Mutations in a minibinder designed against a YigZ family protein

The target was a YigZ family protein from Lactiplantibacillus, with the sequence: MTNPYYTITQDTVFEQTIKKSRFIAHLYRISDEADAQTKIAAVRTANPKANHNCFAYMLGNDDHIQRMSDDGEPVGTAGSPILEVLKTNELHDVLAVVTRYFGGVKLGAGGLIRAYNGTPAEAIEVSGKVQRVLQARIAITLDYRNVDALAYYLQQNQLTTLDTDYGVQVTQLIAVTQSEVTSVQQAITNLLSGQVTFAEQGEQYTEIPVTRT

The starting design, a minibinder of 74 residues, had the sequence: MDESDDEDAEKFMKRLFELLLKTLEKNGVVKKVILDKDGNEIFYGKFKDKENARENLKKAFDKILKKMKEELKK

Modelled complex:
């Protein structure tokens, strides 16, 4: 399913030298193919003397768009290793561009694959990963006499109120992980003896850092 | 030395093939994958079933591996 999913914590640059060649990985969050192409072009413009600006990117939580380029390296030796790193890390909506300045020592197929795999892998370690969790925005409408009971429940269950509107009744807007919406609504209904109404008011994402295993 | 490099490249391509196939099995039968802006692609098309997907993906990876070896000889 589409929620939750992983991406990089932040746009990141990592550089290393392998057999005198400089390999520079740029990691970007991307929103669509146009965004990816704009960022690829920016890296090419910033590195006019680089021998290669290879890349791979993943779009959509179902990976329906995947693209890569060897940019003049032997076919399969750059783009494929970069793509593999993104897939192994289960990343979505990420572009990796790996720029190479040739240093005079040739690498074989295995050497190139290791360099184009390892450089963005280290960039991912530097960036870290986050899990994006889809949340429902739920408006909870109740009488003033029930506000303290709801507030206590929300605090005990670490559910933060996003907004509160004070009218004839009180309306509290909370964010609830989509998988928990039904159970949270049921618990609140039981707590307030049914003296509550709910309305879904859209969705949002929260980002949770991922701890390496 | 050259044989070790060729074996490393083959092992990597097989691992990538299995990763791509696992993704297709998880997400369904029909999936379009575009892997190279220049028209070089590991995988492209719609699949009728899992066996069709496996066969097409294997052909694409074999083609890429062959071309890689040819380019590295020069």
């Amino acid at each position: 399913m589409t929620n939750p999913y992983y991406t990089i914590t932040q746009d990141t640059v990592f550089e290393q030298t392998i057999k005198k060649s400089r390999f520079i990985a740029h990691l970007y969050r991307i929103s669509d193919e146009a965004d990816a192409q704009t960022k690829i072009a920016a890296v090419r413009t910033a590195n006019p003397k680089a021998n290669h600006n290879c890349f791979a990117y993943m779009l959509g939580n179902d990976d329906h768009i995947q693209r890569m380029s060897d940019d003049g390296e032997p076919v399969g030796t750059a783009g494929s290793p970069i793509l593999e790193v993104l897939k192994t890390n289960e990343l979505h909506d990420v572009l990796a561009v790996v720029t190479r300045y040739f240093g005079g020592v040739k690498l074989g197929a295995g050497g190139l694959i290791r360099a184009y795999n390892g450089t963005p892998a280290e960039a991912i370690e530097v960036s870290g990963k986050v899990q994006r969790v889809l949340q429902a925005r739920i408006a909870i409408t109740l009488d003033y006499r029930n506000v303290d009971a709801l507030a206590y429940y929300l605090q005990q269950n670490q559910l933060t109120t996003l907004d509160t509107d004070y009218g004839v009744q009180v309306t509290q807007l909370i964010a609830v992980t989509q998988s928990e919406v039904t159970s949270v609504q049921q618990a609140i209904t039981n707590l307030l003896s049914g003296q509550v109404t709910f309305a879904e008011q859209g969705e949002q994402y929260t980002e949770i850092p991922v701890t390496r295993t | 030395m050259d044989e070790s490099d060729d074996e490393d490249a083959e092992k990597f391509m097989k691992r990538l093939f299995e990763l791509l196939l696992k993704t297709l099995e998880k997400n369904g039968v029909v999936k379009k994958v575009i892997l190279d802006k220049d028209g070089n692609e590991i995988f492209y098309g719609k699949f009728k079933d899992k066996e069709n997907a496996r066969e097409n993906l294997k052909k694409a990876f074999d083609k890429i591996l062959k071309k890689m070896k040819e380019e590295l000889k020069k």

All structures and effects on binding described here were predicted by computation, and none was measured in an experiment.

The first step, E71R in the binder's second helix, ranked worse than the starting design, which remained the template (the best design so far). Glu71 had rested against target Pro74 and Val75 and hydrogen-bonded to the Val75 backbone. The variant could not be placed reliably on the target, but arginine, being longer and oppositely charged, was probably unable to reproduce that bond.

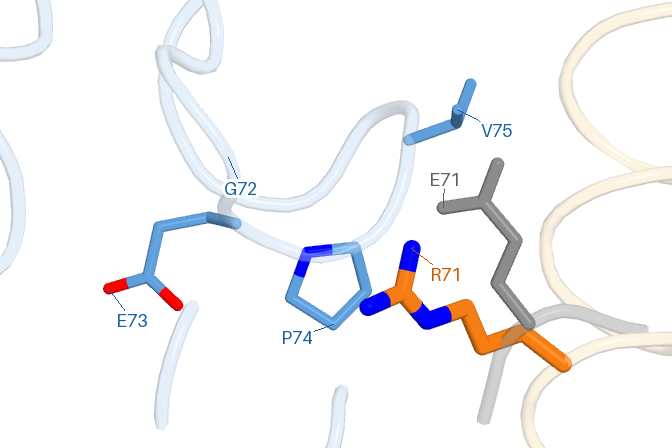
E71R near target Pro74 and Val75, with the old side chain in gray, the new one in orange and target residues in blue. Dashes in these pictures mark polar contacts in a single prediction; some don't hold up in repeat predictions, and the text doesn't count them.

L20E, in the first helix, ranked far worse and was discarded. Leu20 had packed against target Lys87, and no dependable binding mode emerged with glutamate. Although an acid might seem a natural partner for lysine, the result suggested that this site called for nonpolar contact, which the hydrocarbon part of a lysine can also make.

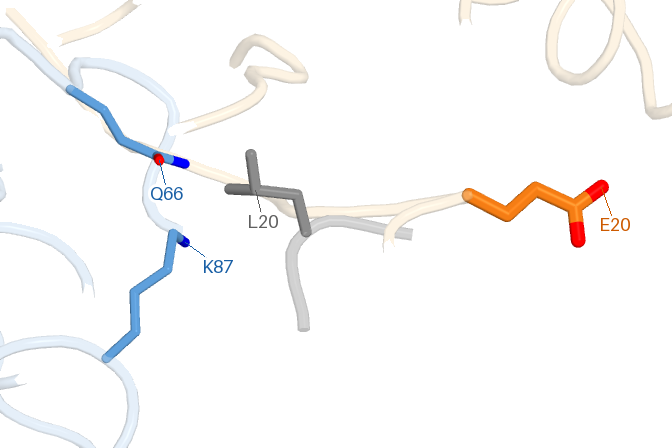
L20E, overlaid on the template's pose, beside target Gln66 and Lys87.

The third step combined D8E, L20F and L35R and was predicted to strengthen binding, so all three entered the template. In the first helix, Glu8 kept the salt bridge that Asp8 had made with target Arg114 and also reached Gly110. Phe20 extended the contact with target Lys87 to Gln66 and Leu83, as suited a broader hydrophobic side chain. In the first strand, Arg35 only grazed target Arg67 and lacked the backbone hydrogen bond between Leu35 and target Met68. This step alone could not apportion the gain.

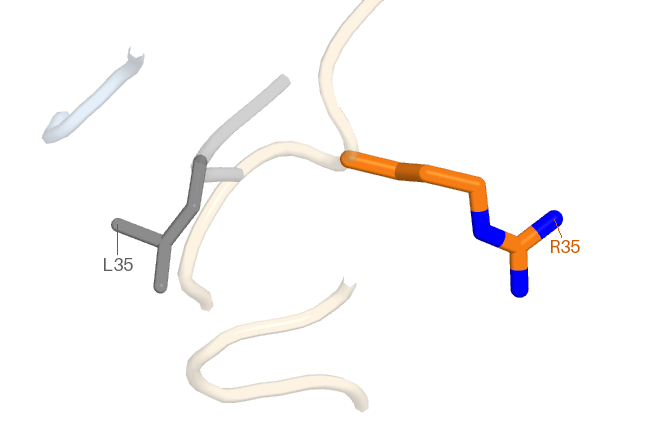
L35R, with the old binder overlaid on the new pose and no target residue near enough to be drawn.

R15M, in the first helix, ranked worse and was not kept. Methionine still lay against target Glu84 but could not replace the arginine's salt bridge, the likely source of the penalty. Elsewhere, binder Lys26 gained a salt bridge to target Glu90, while binder Asp5 and Asn27 lost hydrogen bonds to the target backbone and Phe20 lost contact with target Gln66.

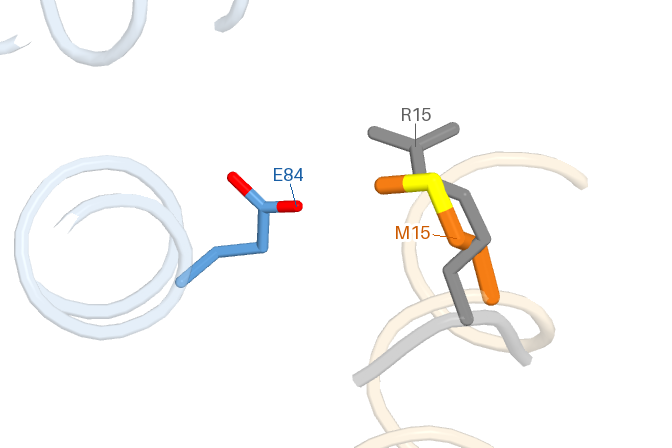
R15M beside target Glu84.

Restoring leucine with R35L left the ranking essentially unchanged, and the template retained Arg35. Leucine brushed target Arg67 and Met68, much as arginine had brushed Arg67, so neither seemed to contribute much in this pose. The gain of the third step was therefore attributable to D8E, L20F or both.

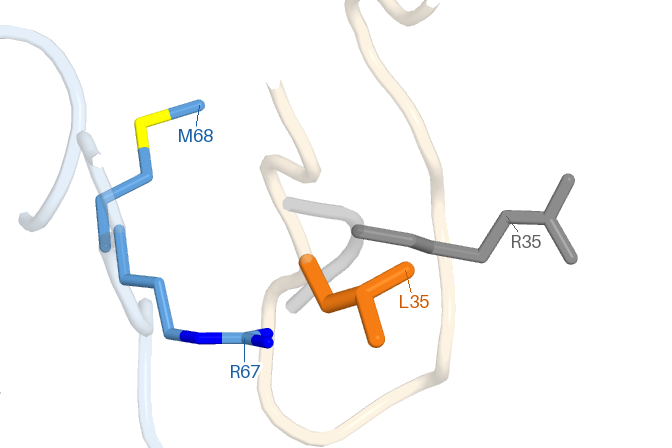
R35L near target Arg67 and Met68.

Together, E8K, F20R and L72P were predicted to weaken binding greatly and were rejected. No trustworthy complex was obtained, and each mutation offered a possible cause. Lys8 put a positive charge where glutamate had paired with target Arg114, and Arg20 replaced the ring lying on target Gln66, Leu83 and Lys87. Proline, which disrupts helices, displaced a second-helix leucine that had contacted target Pro74 and Ala109.

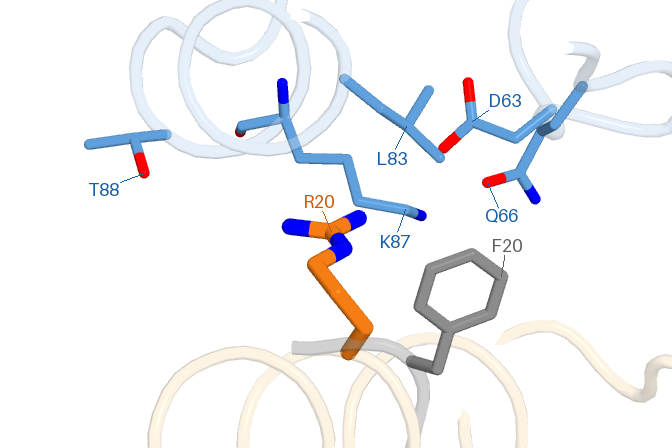
F20R, overlaid on the template's pose, among target Gln66, Leu83 and Lys87.

The seventh step, comprising D2S, F12L and V33T, ranked worse, leaving the template as it was. Loop position 2 made no lasting target contact with either residue, and strand position 33 stayed at the fringe of target Gln66. In the first helix, Leu12 met the same target residues as Phe12: Ser80, Pro81, Glu84 and Ile113. However, binder Asp5, Asn27 and Met68 lost contacts with target Gly108, Asp62 and Thr77, respectively. The smaller leucine may have seated the helix less well, although its effect was not isolated.

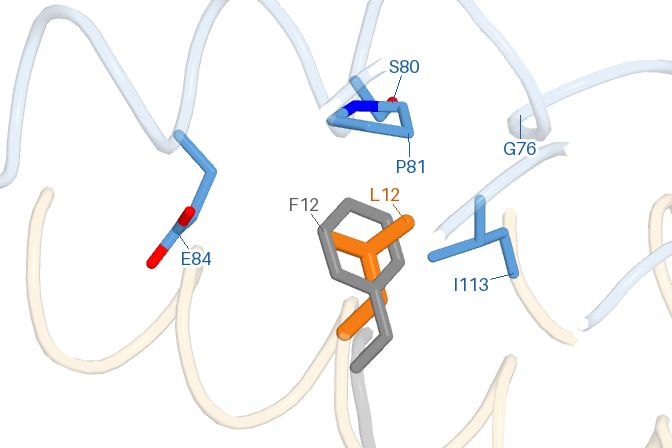
F12L among target Ser80, Pro81, Glu84 and Ile113.

A variant carrying L19K, D38H and I64W ranked far worse and was set aside. Its position on the target was uncertain. In the template, Leu19 of the first helix had lain against target Glu84 and Lys87, Ile64 of the second had skimmed Val75 and Gly76, and loop residue Asp38 had no stable partner. A positive charge beside Lys87 or a bulky tryptophan against the target loop could each have been responsible.

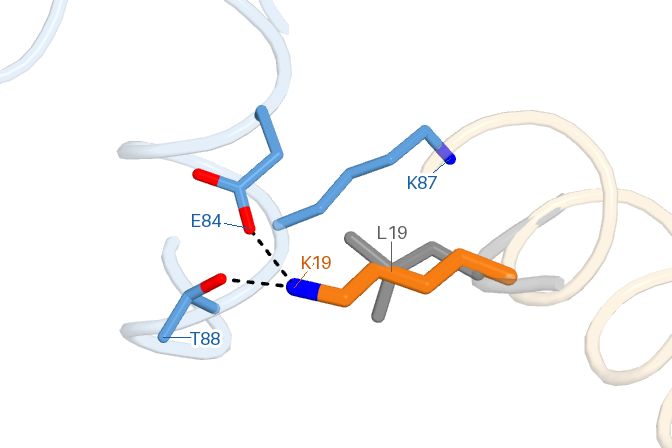
L19K beside target Glu84, Lys87 and Thr88.

D5Q alone was predicted to weaken binding sharply, so Asp5 stayed. Near the start of the first helix, this aspartate had fitted against target Gly108 and Ala109 and hydrogen-bonded to the backbone of Ala109 and Gly110. A short carboxylate is well suited to accepting bonds from backbone amides. The longer, neutral glutamine presumably could not match that arrangement, and the variant had no reliable pose.

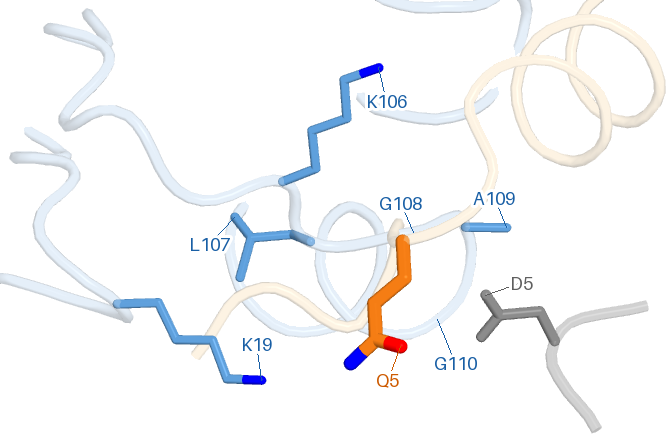
D5Q, overlaid on the template's pose, near target Gly108, Ala109 and Gly110.

The tenth step introduced I34E, I42P and E71Y, ranked worse and was not carried forward. The binder shifted, and Tyr71 lost the glutamate's hold on target Pro74 and Val75. Glu34 gave up the isoleucine's slight contact with target Gln66 and Arg67, while Pro42, in the second strand, scarcely reached target Met68, on which Ile42 had rested. Binder Met68 exchanged target Val75 for Ile113. The lost hydrogen bond at position 71 and proline's poor fit to a strand were both plausible causes.

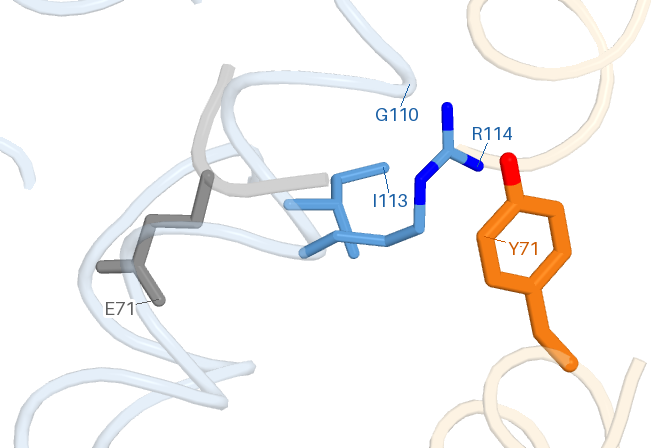
E71Y, with the old binder overlaid on the new pose, shown with target Gly110, Ile113 and Arg114.

K32I, in the first strand, ranked better and was adopted into the template. Its own contacts explained little, since Lys32 had only grazed target His64 and Ile32 only grazed target Met68. The pose shifted, however, bringing binder Met1, Met13 and Leu19 against target Ala109, Gly76 and Thr88, respectively, while Ile42 left target Met68. Isoleucine favors strand conformations and may have helped indirectly by changing how the binder sat.

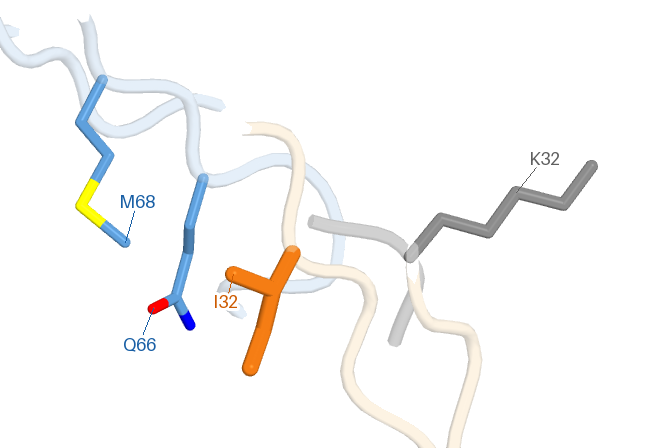
K32I, with the old binder overlaid on the new pose, near target Gln66 and Met68.

Tested by itself on this template, E71Y ranked far worse and was dropped. Tyrosine still touched target Pro74 but lost both the packing and the hydrogen bond to Val75, and the recent contacts of binder Met1 and Met13 disappeared. Taken with E71R, this suggested that the Val75 backbone needed a well-placed acceptor such as the glutamate carboxylate.

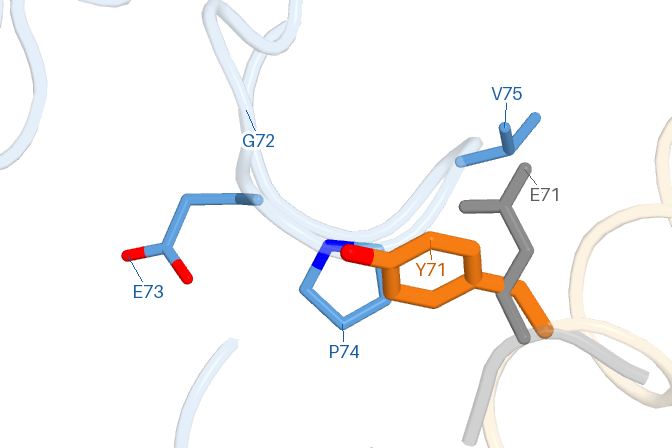
E71Y beside the target loop from Gly72 to Val75.

The thirteenth step, K31Y with V33Y and M68F, was predicted to weaken binding markedly, and the template was unchanged. In the first strand, Lys31 had sat near the like charge of target Arg67, against which Val33 had packed. In the second helix, binder Met68 had lain along target Val75, Gly76 and Thr77. The aromatic rings may have crowded these surfaces, outweighing any relief of repulsion, but there was no credible pose to confirm this.

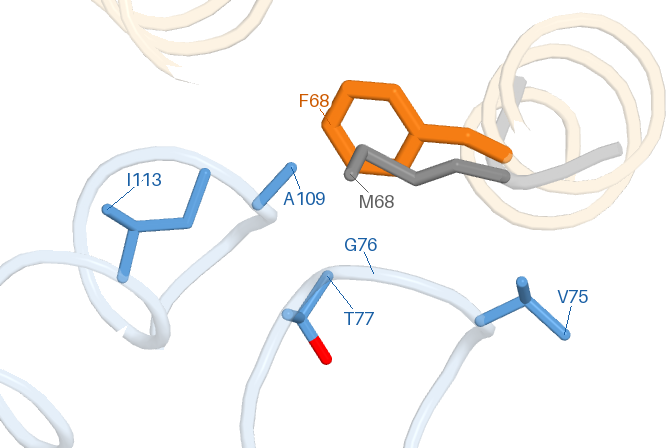
Binder mutation M68F near target Val75, Gly76 and Thr77.

R35L was then tried again, and this time it ranked far better and joined the template. Arg35 had been close to the positive charge of target Arg67. Leu35 instead packed against target Phe55, Tyr57 and Arg67, kept the backbone hydrogen bond to Ser69 and paired its backbone with that of target Met68. Binder Lys31 escaped the repulsion of Arg67 and gained a backbone hydrogen bond to target Gln66, while Lys37 moved from target Asp71 to Arg44. Only K32I distinguished this step from the fifth, which implied that the shifted pose had brought position 35 within reach of a surface suited to leucine.

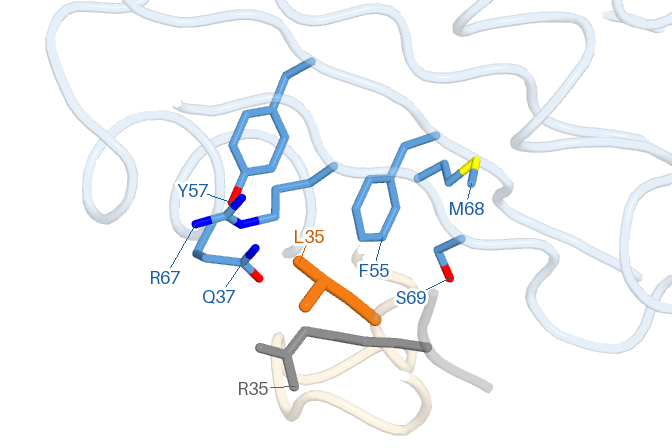
R35L among target Phe55, Tyr57, Arg67, Met68 and Ser69.

The combination of E8D, F20W and M68F ranked far worse and was not retained. Asp8 preserved the salt bridge to target Arg114 but no longer packed against it or Gly110. Trp20 remained well engaged, hydrogen-bonding to target Gln66 and contacting Met68, Leu83 and Lys87. Binder Phe68 lost target Thr77, and Asp5 lost its contacts with Gly108 and Ala109 while gaining packing on Gly110. Both variants containing M68F had fared poorly, hinting that flexible methionine followed the target loop better, but this mutation was never tested alone.

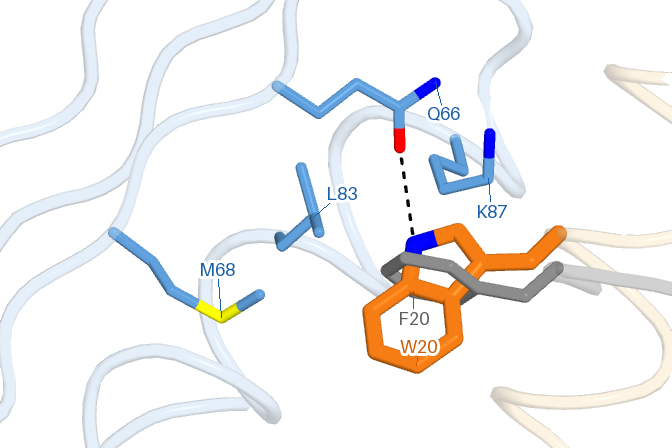
F20W among target Gln66, Met68, Leu83 and Lys87.

The best design overall came from the fourteenth step. It differed from the start by D8E, L20F and K32I, ranked far better and had a confidently predicted interface. Its sequence was: MDESDDEEAEKFMKRLFELFLKTLEKNGVVKIVILDKDGNEIFYGKFKDKENARENLKKAFDKILKKMKEELKK

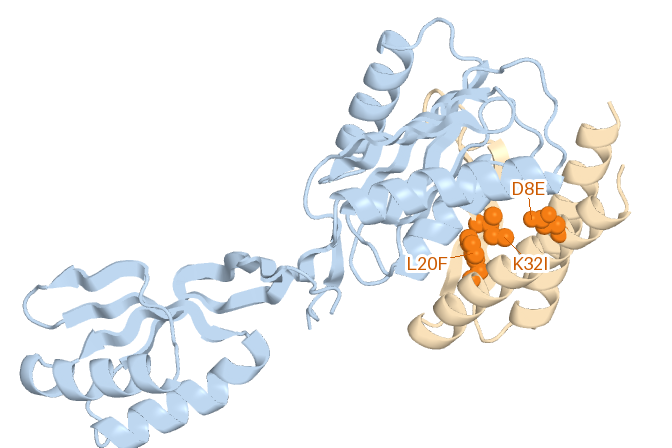
The final complex, with the target in pale blue, the binder in pale orange and side chains that differ from the start as orange spheres.

The predictions favored a first helix with hydrophobic Phe12, Leu16, Leu19 and Phe20 along the target helix from Ser80 to Thr88. Around them, they favored a short acid at position 5 for the backbone of target Ala109 and Gly110, an acid at 8 for Arg114 and arginine at 15 for Glu84. In the second helix, methionine at 68, glutamate at 71 and leucine at 72 covered the target loop from Pro74 to Thr77. The first strand did best with isoleucine at 32 and leucine at 35 together, pairing its backbone with target Met68 and setting the leucine on Phe55 and Tyr57. The predictions disfavored charge at position 20, glutamine at 5, methionine at 15, arginine or tyrosine at 71 and, once Ile32 was present, arginine at 35. Less certainly, because these came only in combinations, they also disfavored lysine at 8 or 19, a smaller residue at 12, proline within a helix or strand, and aromatic rings at 31, 33, 64 or 68.